Editing a nanobody against 2-C-methyl-D-erythritol 4-phosphate cytidylyltransferase

The target is 2-C-methyl-D-erythritol 4-phosphate cytidylyltransferase from an unclassified Paraburkholderia.

Target sequence, possibly a single domain: MTRRLFALIPCAGTGSRSGSALPKQYRTLAGRALLHYTLAAFDALSEFAQTLVVISPDDPHFDARRFSGLRFAVSRCGGASRQASVLTGLMQLVEFGATDADWVLVHDAAR

Starting nanobody, numbered sequentially along the chain: DVQLQASGGGSVQAGGSLRLSCVASQNIFEDGITGWYRQVPGSQRERVALISQGNTNYAGSVEGRFTISRDNAKNSIYLQMNNLKPEDSAVYYCRARSSSDYWGQGTQVTVSS

This is the structural model for those sequences.
């Protein structure tokens, strides 16, 4: 079995009114959202089979068109905590073929 | 309440083509897990084709023969199936999963040799 890499980017904790007007992953640097740079880094790495962004069910800021040309999926399965969002995201990566033998890199959207 | 209606199945000879359609009662195909699965009696449902931002994902057995597409204006996804083989015979289900998990009722595809 070939070992594969998956990226999981939990973005739900800041979409539930954490006290910031604009969640930091959507703040811009050099004309692009911080999330763009994270997605671009994973997109550049061919060994990543799938990148998954997890946002809150009611996130009003996410717009996939801001990230056109990049390979990723987004899911509104985020929970009340980062840990909950990571758990639900891991379960969804199984649908893209992730197994116990694969590596999942959990990476914050704004670091 | 979101409902998915799958259609376009039927009987066809090997080498033929079919086009499946799945219409949602709401616009739900833009994110999450979106695509097609199939099931042969006695087996688990298996992934056929998924569509996401900038990427499509096909099971190896159908790659090059099947094409998934999406029409957001019609709240629809499609599966173009070319060069069909008897082993493609199954019930085909569309799925949309993000915050909730929705499945269509299925449409039968039967390929005769």
């Amino acid at each position: 079995m070939t070992r594969r890499l998956f990226a999981l980017i939990p973005c739900a904790g800041t979409g539930s009114r954490s006290g910031s007007a604009l969640p930091k992953q959507y703040r811009t640097l050099a004309g692009r959202a911080l999330l763009h740079y994270t997605l671009a880094a994973f997109d550049a790495l061919s060994e990543f089979a799938q990148t998954l962004v997890v946002i809150s069910p009611d996130d009003p800021h996410f717009d996939a068109r801001r990230f056109s040309g990049l390979r990723f999926a987004v899911s509104r399965c985020g929970g009340a905590s980062r840990q909950a969002s990571v758990l639900t995201g891991l379960m969804q990566l199984v649908e893209f073929g992730a197994t116990d033998a694969d590596w999942v890199l959990v990476h914050d959207a704004a670091r | 309440d979101v409902q998915l209606q799958a259609s376009g199945g039927g009987s066809v000879q090997a080498g033929g083509s079919l086009r499946l359609s799945c219409v949602a009662s709401q616009n739900i195909f833009e994110d999450g897990i979106t695509g097609w699965y199939r099931q042969v009696p006695g087996s688990q449902r298996e992934r056929v084709a998924l569509i996401s931002q900038g990427n499509t994902n096909y099971a190896g057995s159908v790659e090059g023969r099947f094409t998934i597409s999406r029409d957001n204006a019609k709240n629809s996804i499609y599966l173009q199936m070319n060069n069909l083989k008897p082993e493609d015979s199954a019930v085909y289900y569309c799925r949309a999963r993000s915050s909730s998990d929705y499945w269509g009722q299925g449409t039968q595809v039967t390929v005769s040799s």

All structures here, and all verdicts on whether an edit strengthens, weakens or maintains binding, are computed rather than measured.

Variant 1. The binder's Arg97, in CDR3, forms a salt bridge with target Glu95. What does Arg97→Phe do to the starting design?

Result: Predicted binding is improved, and this variant becomes the incumbent, the design on which further edits are made. Phe97 only grazes target Ser75 and Gln92. The old salt bridge appears dispensable, but such light contacts do not explain the gain.

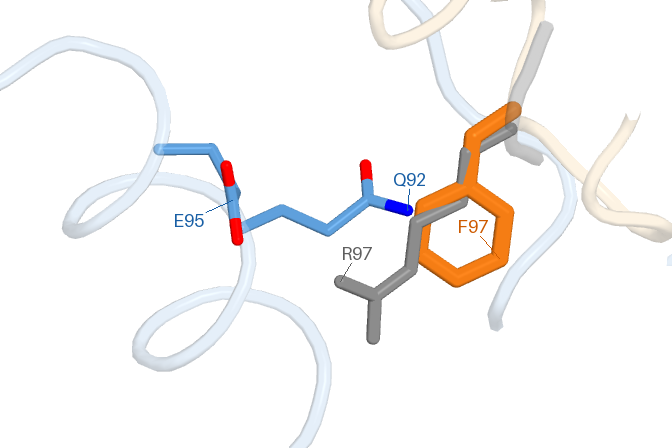
Arg97→Phe near target Gln92 and Glu95, with the old side chain gray, the new one orange and target residues blue. Here and below, any dashes link polar atoms that lie close in one sampled model; a bond that most other predictions lack is treated as absent in the text.

Variant 2. In CDR2, Ser52 rests against target Ala73 and hydrogen-bonds to the backbone of target Phe72, while Gly54 brushes target Leu70 and Arg71. How do Ser52→Gly and Gly54→Asp fare together?

Result: The pair is predicted to be strongly deleterious, and the incumbent stays. The binder cannot be placed reliably. Losing the serine hydroxyl, loosening the loop or adding a charge could each be responsible.

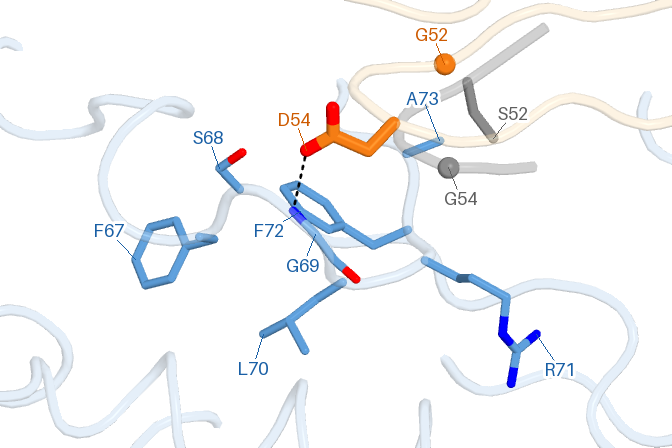
Ser52→Gly and Gly54→Asp beside the target stretch from Phe67 to Ala73.

Variant 3. Gly32 in CDR1 shares a backbone hydrogen bond with target Val74. Asn55 in CDR2 bonds to the backbone of target Ala49 and lies against target Arg71. What follows from Gly32→Asn with Asn55→Ala?

Result: By the model, this variant is more likely to bind, and both edits are carried forward. Asn32 hydrogen-bonds to the backbone of target Arg76, and Ala55 meets target Ala73 and Phe96, nonpolar partners suited to a methyl group. The pose shifts, giving binder Asp31 contact with target Phe62 and Arg76 and a backbone hydrogen bond to the latter. Binder Gln53 and Ser98 lose hydrogen bonds, and Ile33 leaves target Glu95. The new seating probably helps, though neither edit can be credited alone.

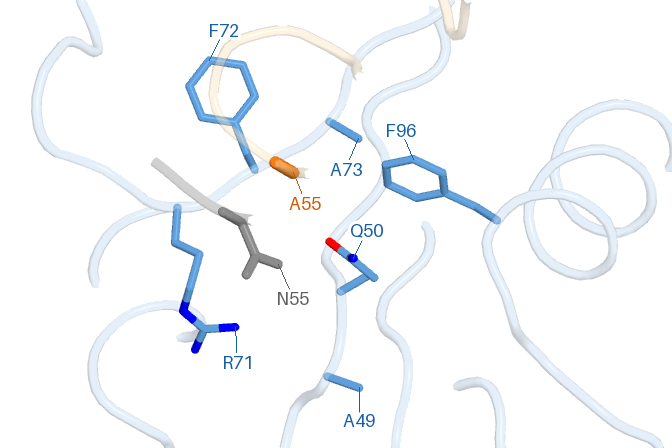
Asn55→Ala with target Ala49, Arg71, Ala73 and Phe96.

Variant 4. Ile51 in CDR2 makes glancing contact with target Phe96, and Arg95 in CDR3 forms a salt bridge with target Glu95. What is the effect of Ile51→Val plus Arg95→Asn?

Result: Predicted binding is reduced, so neither edit is kept. Val51 still skims target Phe96, but Asn95 has no stable partner, and binder Ile33 loses contact with target Leu52. The missing charge pair is the likelier cause.

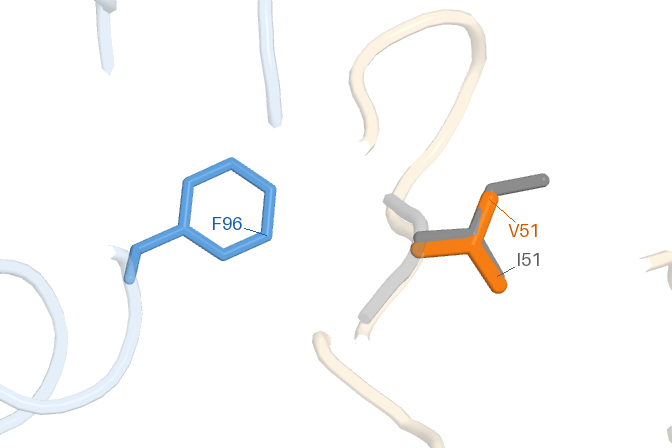
Ile51→Val next to target Phe96.

Variant 5. Binder Ser52 now touches target Ala73 and hydrogen-bonds to the backbone of target Val74, while binder Arg95 retains its salt bridge. What happens with Ser52→Met and Arg95→Ala?

Result: The model finds this variant far less likely to bind than the incumbent and gives no trustworthy pose. Neither new side chain can reproduce its predecessor's polar interaction, so both may contribute.

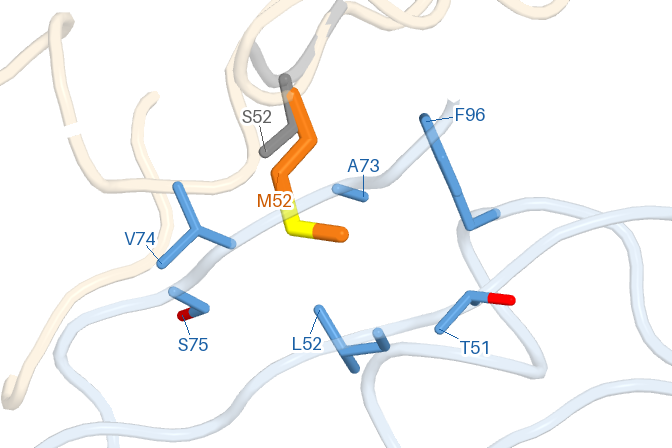
Ser52→Met overlaid on the incumbent's pose, near target Leu52, Ala73 and Val74.

Variant 6. How does Ser52→Phe fare alone, replacing the serine beside target Ala73 and Val74 with an aromatic ring?

Result: Predicted binding is sharply reduced, and the edit is dropped. No dependable complex emerges. The ring cannot make the hydroxyl's hydrogen bond and is probably too large to fit against the target strand.

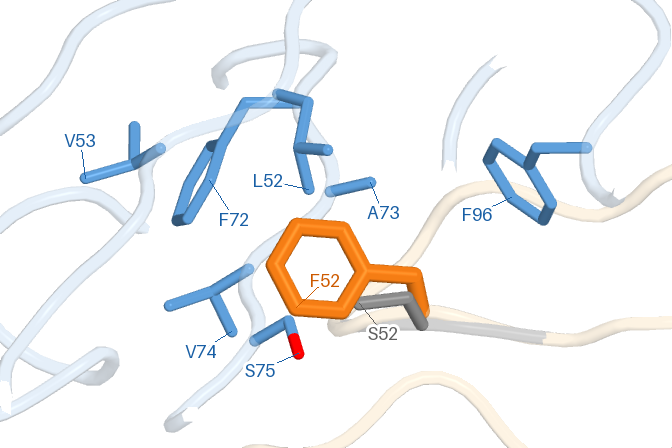
Ser52→Phe overlaid on the incumbent's pose, near target Ala73, Val74 and Phe96.

Variant 7. Binder Ile51 lightly touches target Phe96, and its neighbor Ser52 holds target Ala73 and Val74. What comes of Ile51→Leu with Ser52→Arg?

Result: The combination is predicted to be highly deleterious and is discarded. Its pose is uncertain. Leucine is a conservative replacement at a marginal contact, so suspicion falls mainly on the long, charged arginine.

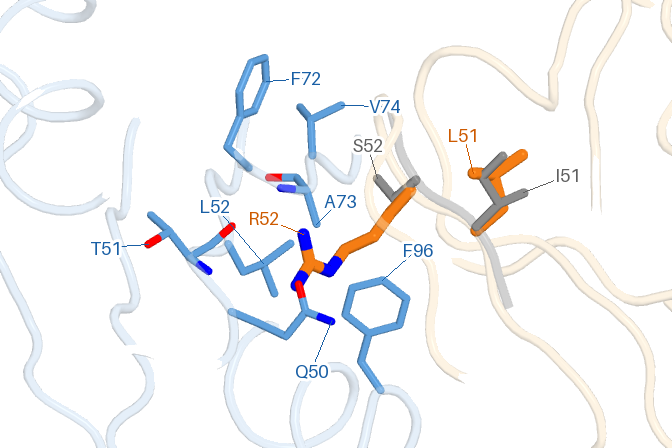
Ile51→Leu and Ser52→Arg overlaid on the incumbent's pose, near target Ala73, Val74 and Phe96.

Variant 8. Binder Asn32 hydrogen-bonds to the backbone of target Arg76, and Leu50 in CDR2 lies against target Glu95 and Phe96. What do Asn32→Leu and Leu50→Val do?

Result: The variant is less likely to bind, by the model, and the incumbent stands. Leu32 contacts target Arg76 without the hydrogen bond, and Val50 reaches only target Phe96. Binder Asp31 loses its backbone bond to target Arg76 and its contact with target Phe62. Binder Ile33 trades target Leu52 for Ser75, and binder Arg47 picks up target Val94 and Glu95. The lost CDR1 hydrogen bonds may outweigh these gains, although the shorter valine could also matter.

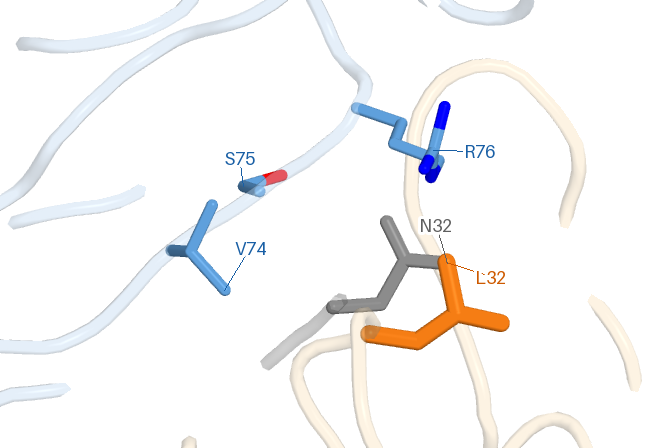
Asn32→Leu alongside target Val74, Ser75 and Arg76.

Variant 9. In the incumbent, Phe97 has settled against target Gln92 and Glu95, and Ser52 remains at target Ala73 and Val74. How do Ser52→Leu and Phe97→Leu compare?

Result: Predicted binding is greatly reduced, and both edits are left behind. With no reliable pose, the loss of the hydroxyl cannot be separated from the loss of the ring.

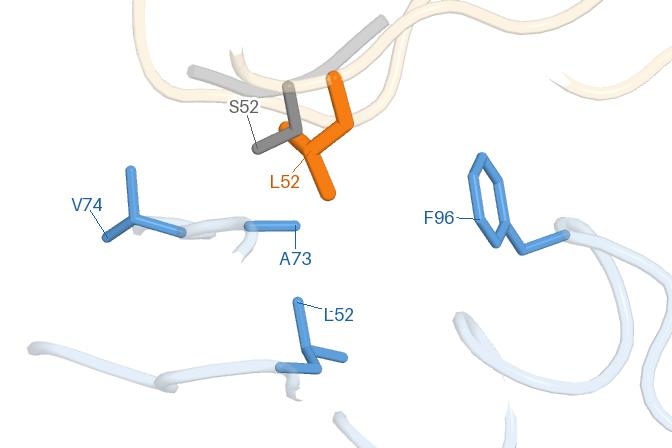
Ser52→Leu among target Leu52, Ala73, Val74 and Phe96.

Variant 10. What does Arg95→Asn do by itself, at the binder position that pairs with target Glu95?

Result: It is predicted to be deleterious and is not kept. Asn95 makes no lasting contact, although binder Ser52 gains one with target Phe96. A short, neutral amide seems a poor substitute for arginine, which could also account for variant 4.

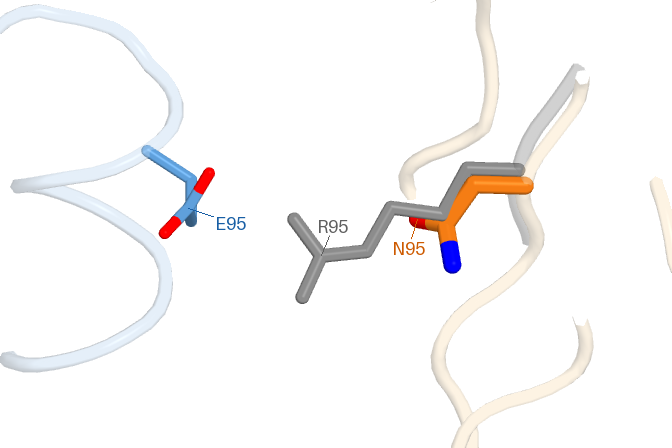
Arg95→Asn opposite target Glu95.

Variant 11. And what of Ser52→Leu by itself, at the contact with target Ala73 and Val74?

Result: Binding is much less likely, by the model, so serine stays. Again the binder finds no convincing placement. This edit suffices to explain variant 9, leaving the effect of Phe97→Leu unknown.

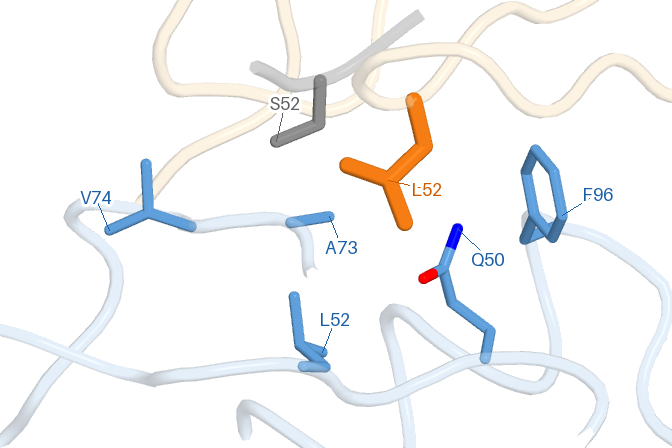
Ser52→Leu with target Gln50, Ala73, Val74 and Phe96.

Variant 12. Thr56 in CDR2 hydrogen-bonds through its backbone to target Gln50. What is expected of Thr56→Ala?

Result: Predicted binding is reduced, and threonine is retained. Ala56 has no persistent contact, and binder Ile33 loses target Leu52. Since the missing bond belongs to the backbone, the side chain may act indirectly by shaping the loop.

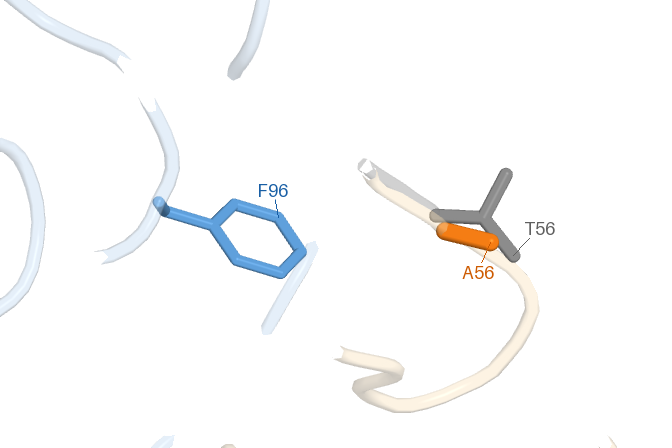
Thr56→Ala shown with target Phe96.

Variant 13. Ile33 in CDR1 nestles against target Leu52 and Phe96, and binder Arg95 pairs with target Glu95. What do Ile33→Phe and Arg95→Tyr bring?

Result: Together they are predicted to be severely deleterious, and the incumbent holds. No credible pose is found. Crowding at position 33 and loss of charge at position 95 are both plausible causes.

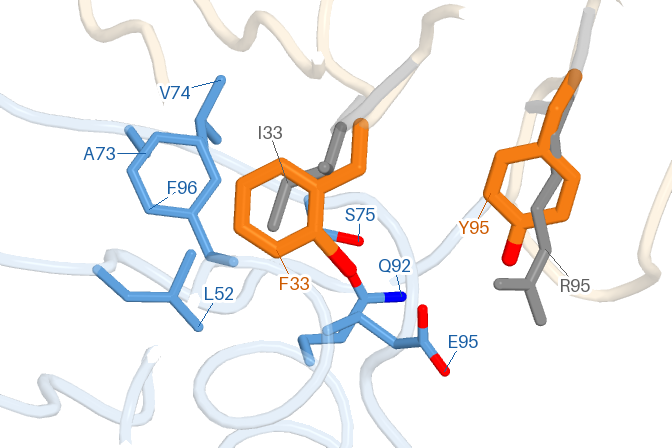
Ile33→Phe and Arg95→Tyr with target Leu52, Gln92, Glu95 and Phe96.

Variant 14. In CDR2, Gly54 just reaches target Phe72, while Asn57 touches target Phe96 and hydrogen-bonds to its backbone. How do Gly54→Asn and Asn57→Leu fare?

Result: The pair is predicted to be beneficial and enters the incumbent. Asn54 hydrogen-bonds to the backbones of target Leu70 and Phe72. Leu57 gives up the old hydrogen bond but lays a nonpolar side chain against target Phe96. Either edit could supply the gain. Binder Ile33 loses target Leu52 here too, suggesting that this contact is not essential.

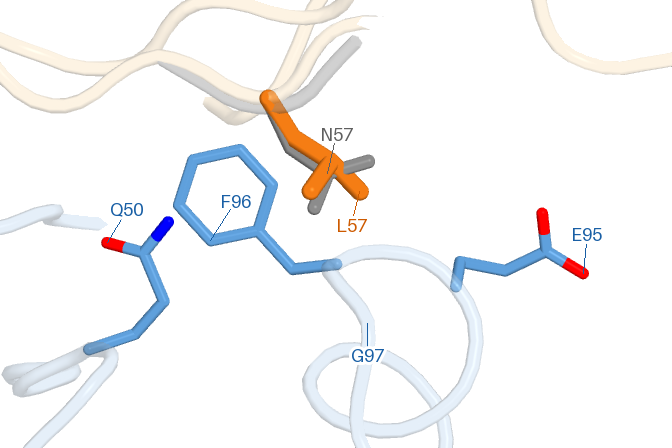
Asn57→Leu near target Gln50, Glu95, Phe96 and Gly97.

Variant 15. Binder Thr56 still bonds to target Gln50, and binder Arg95 to target Glu95. What happens with Thr56→Tyr and Arg95→His?

Result: Predicted binding is essentially unchanged, and the incumbent remains. Tyr56 preserves the backbone hydrogen bond, while His95 has no steady partner. Binder Ser99 gains a backbone bond with target Arg76. That bond or the tyrosine may offset the lost salt bridge.

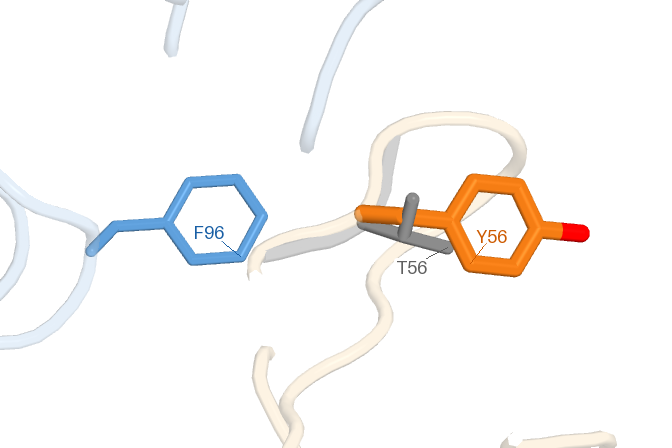
Thr56→Tyr shown with target Phe96.

Variant 16. Asp31 in CDR1 contacts target Phe62, Val74 and Arg76, making both a salt bridge and a backbone hydrogen bond with the arginine. What does Asp31→Tyr do?

Result: The edit is predicted to be neutral and is not adopted. Tyr31 keeps those contacts except the salt bridge, and also touches target Ala64 and bonds to its backbone. Binder Asn32 adds a backbone bond with target Val74. The gains appear to balance the lost charge pair.

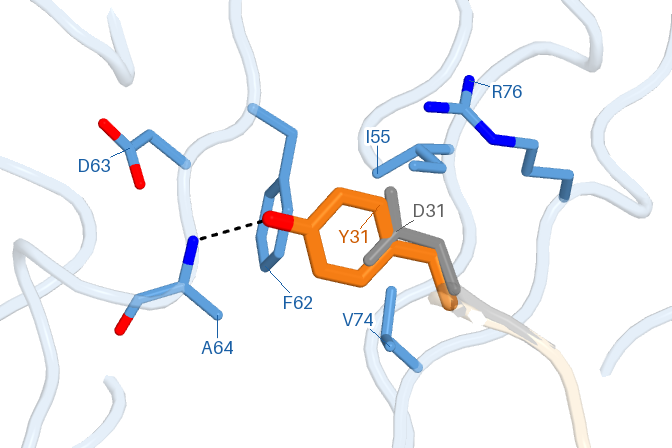
Asp31→Tyr among target Phe62, Ala64, Val74 and Arg76.

Variant 17. In CDR2, Ser52 sits at target Ala73 and Val74, and Gln53 leans on target Phe72. What is the effect of Ser52→Val with Gln53→Phe?

Result: Predicted binding is steeply reduced, and neither edit is kept. The pose is unresolved. Valine is branched and lacks a hydroxyl, so it may suit this site poorly, but the new phenylalanine could share the blame.

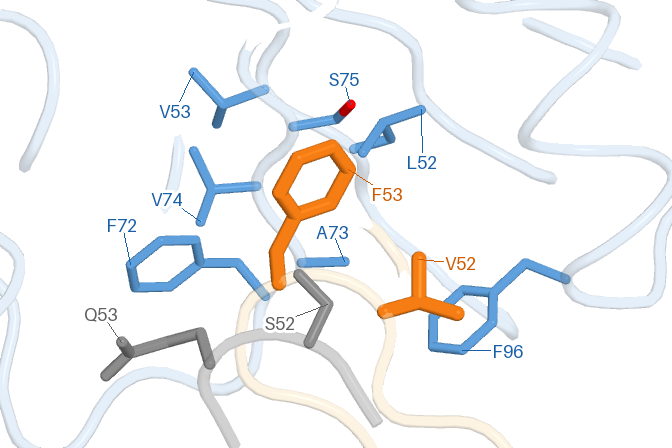
Ser52→Val and Gln53→Phe overlaid on the incumbent's pose, near target Phe72, Ala73 and Val74.

The best design is variant 14, which carries Gly32→Asn, Gly54→Asn, Asn55→Ala, Asn57→Leu and Arg97→Phe. Its predicted binding is far better than that of the start, and its interface is modelled with confidence.

Final sequence: DVQLQASGGGSVQAGGSLRLSCVASQNIFEDNITGWYRQVPGSQRERVALISQNATLYAGSVEGRFTISRDNAKNSIYLQMNNLKPEDSAVYYCRAFSSSDYWGQGTQVTVSS

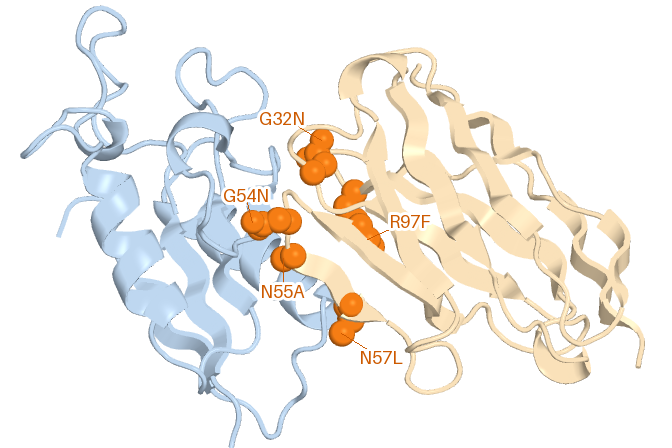
The final complex, with the target pale blue, the binder pale orange and side chains that differ from the start as orange spheres.

The predictions favor a binder that hydrogen-bonds to the target backbone from Leu70 to Arg76, using compact polar side chains: Asn32, Asn54 and above all Ser52. Every variant replacing that serine is predicted to bind far worse. Binder position 31 accepts aspartate or tyrosine, both retaining a backbone bond to target Arg76.

Around target Phe96, the model favors nonpolar binder residues: Ile33, Leu50, Ala55 and Leu57. Target Glu95 is met by binder Tyr37, Arg47 and Arg95, while phenylalanine is preferred to arginine at binder position 97. The preferences at 32, 54, 55 and 57 rest on paired edits and are less certain individually.

The clearest things to avoid, by these predictions, are bulk at binder position 52, alanine at 56, and giving up the salt bridge at 95 without compensation.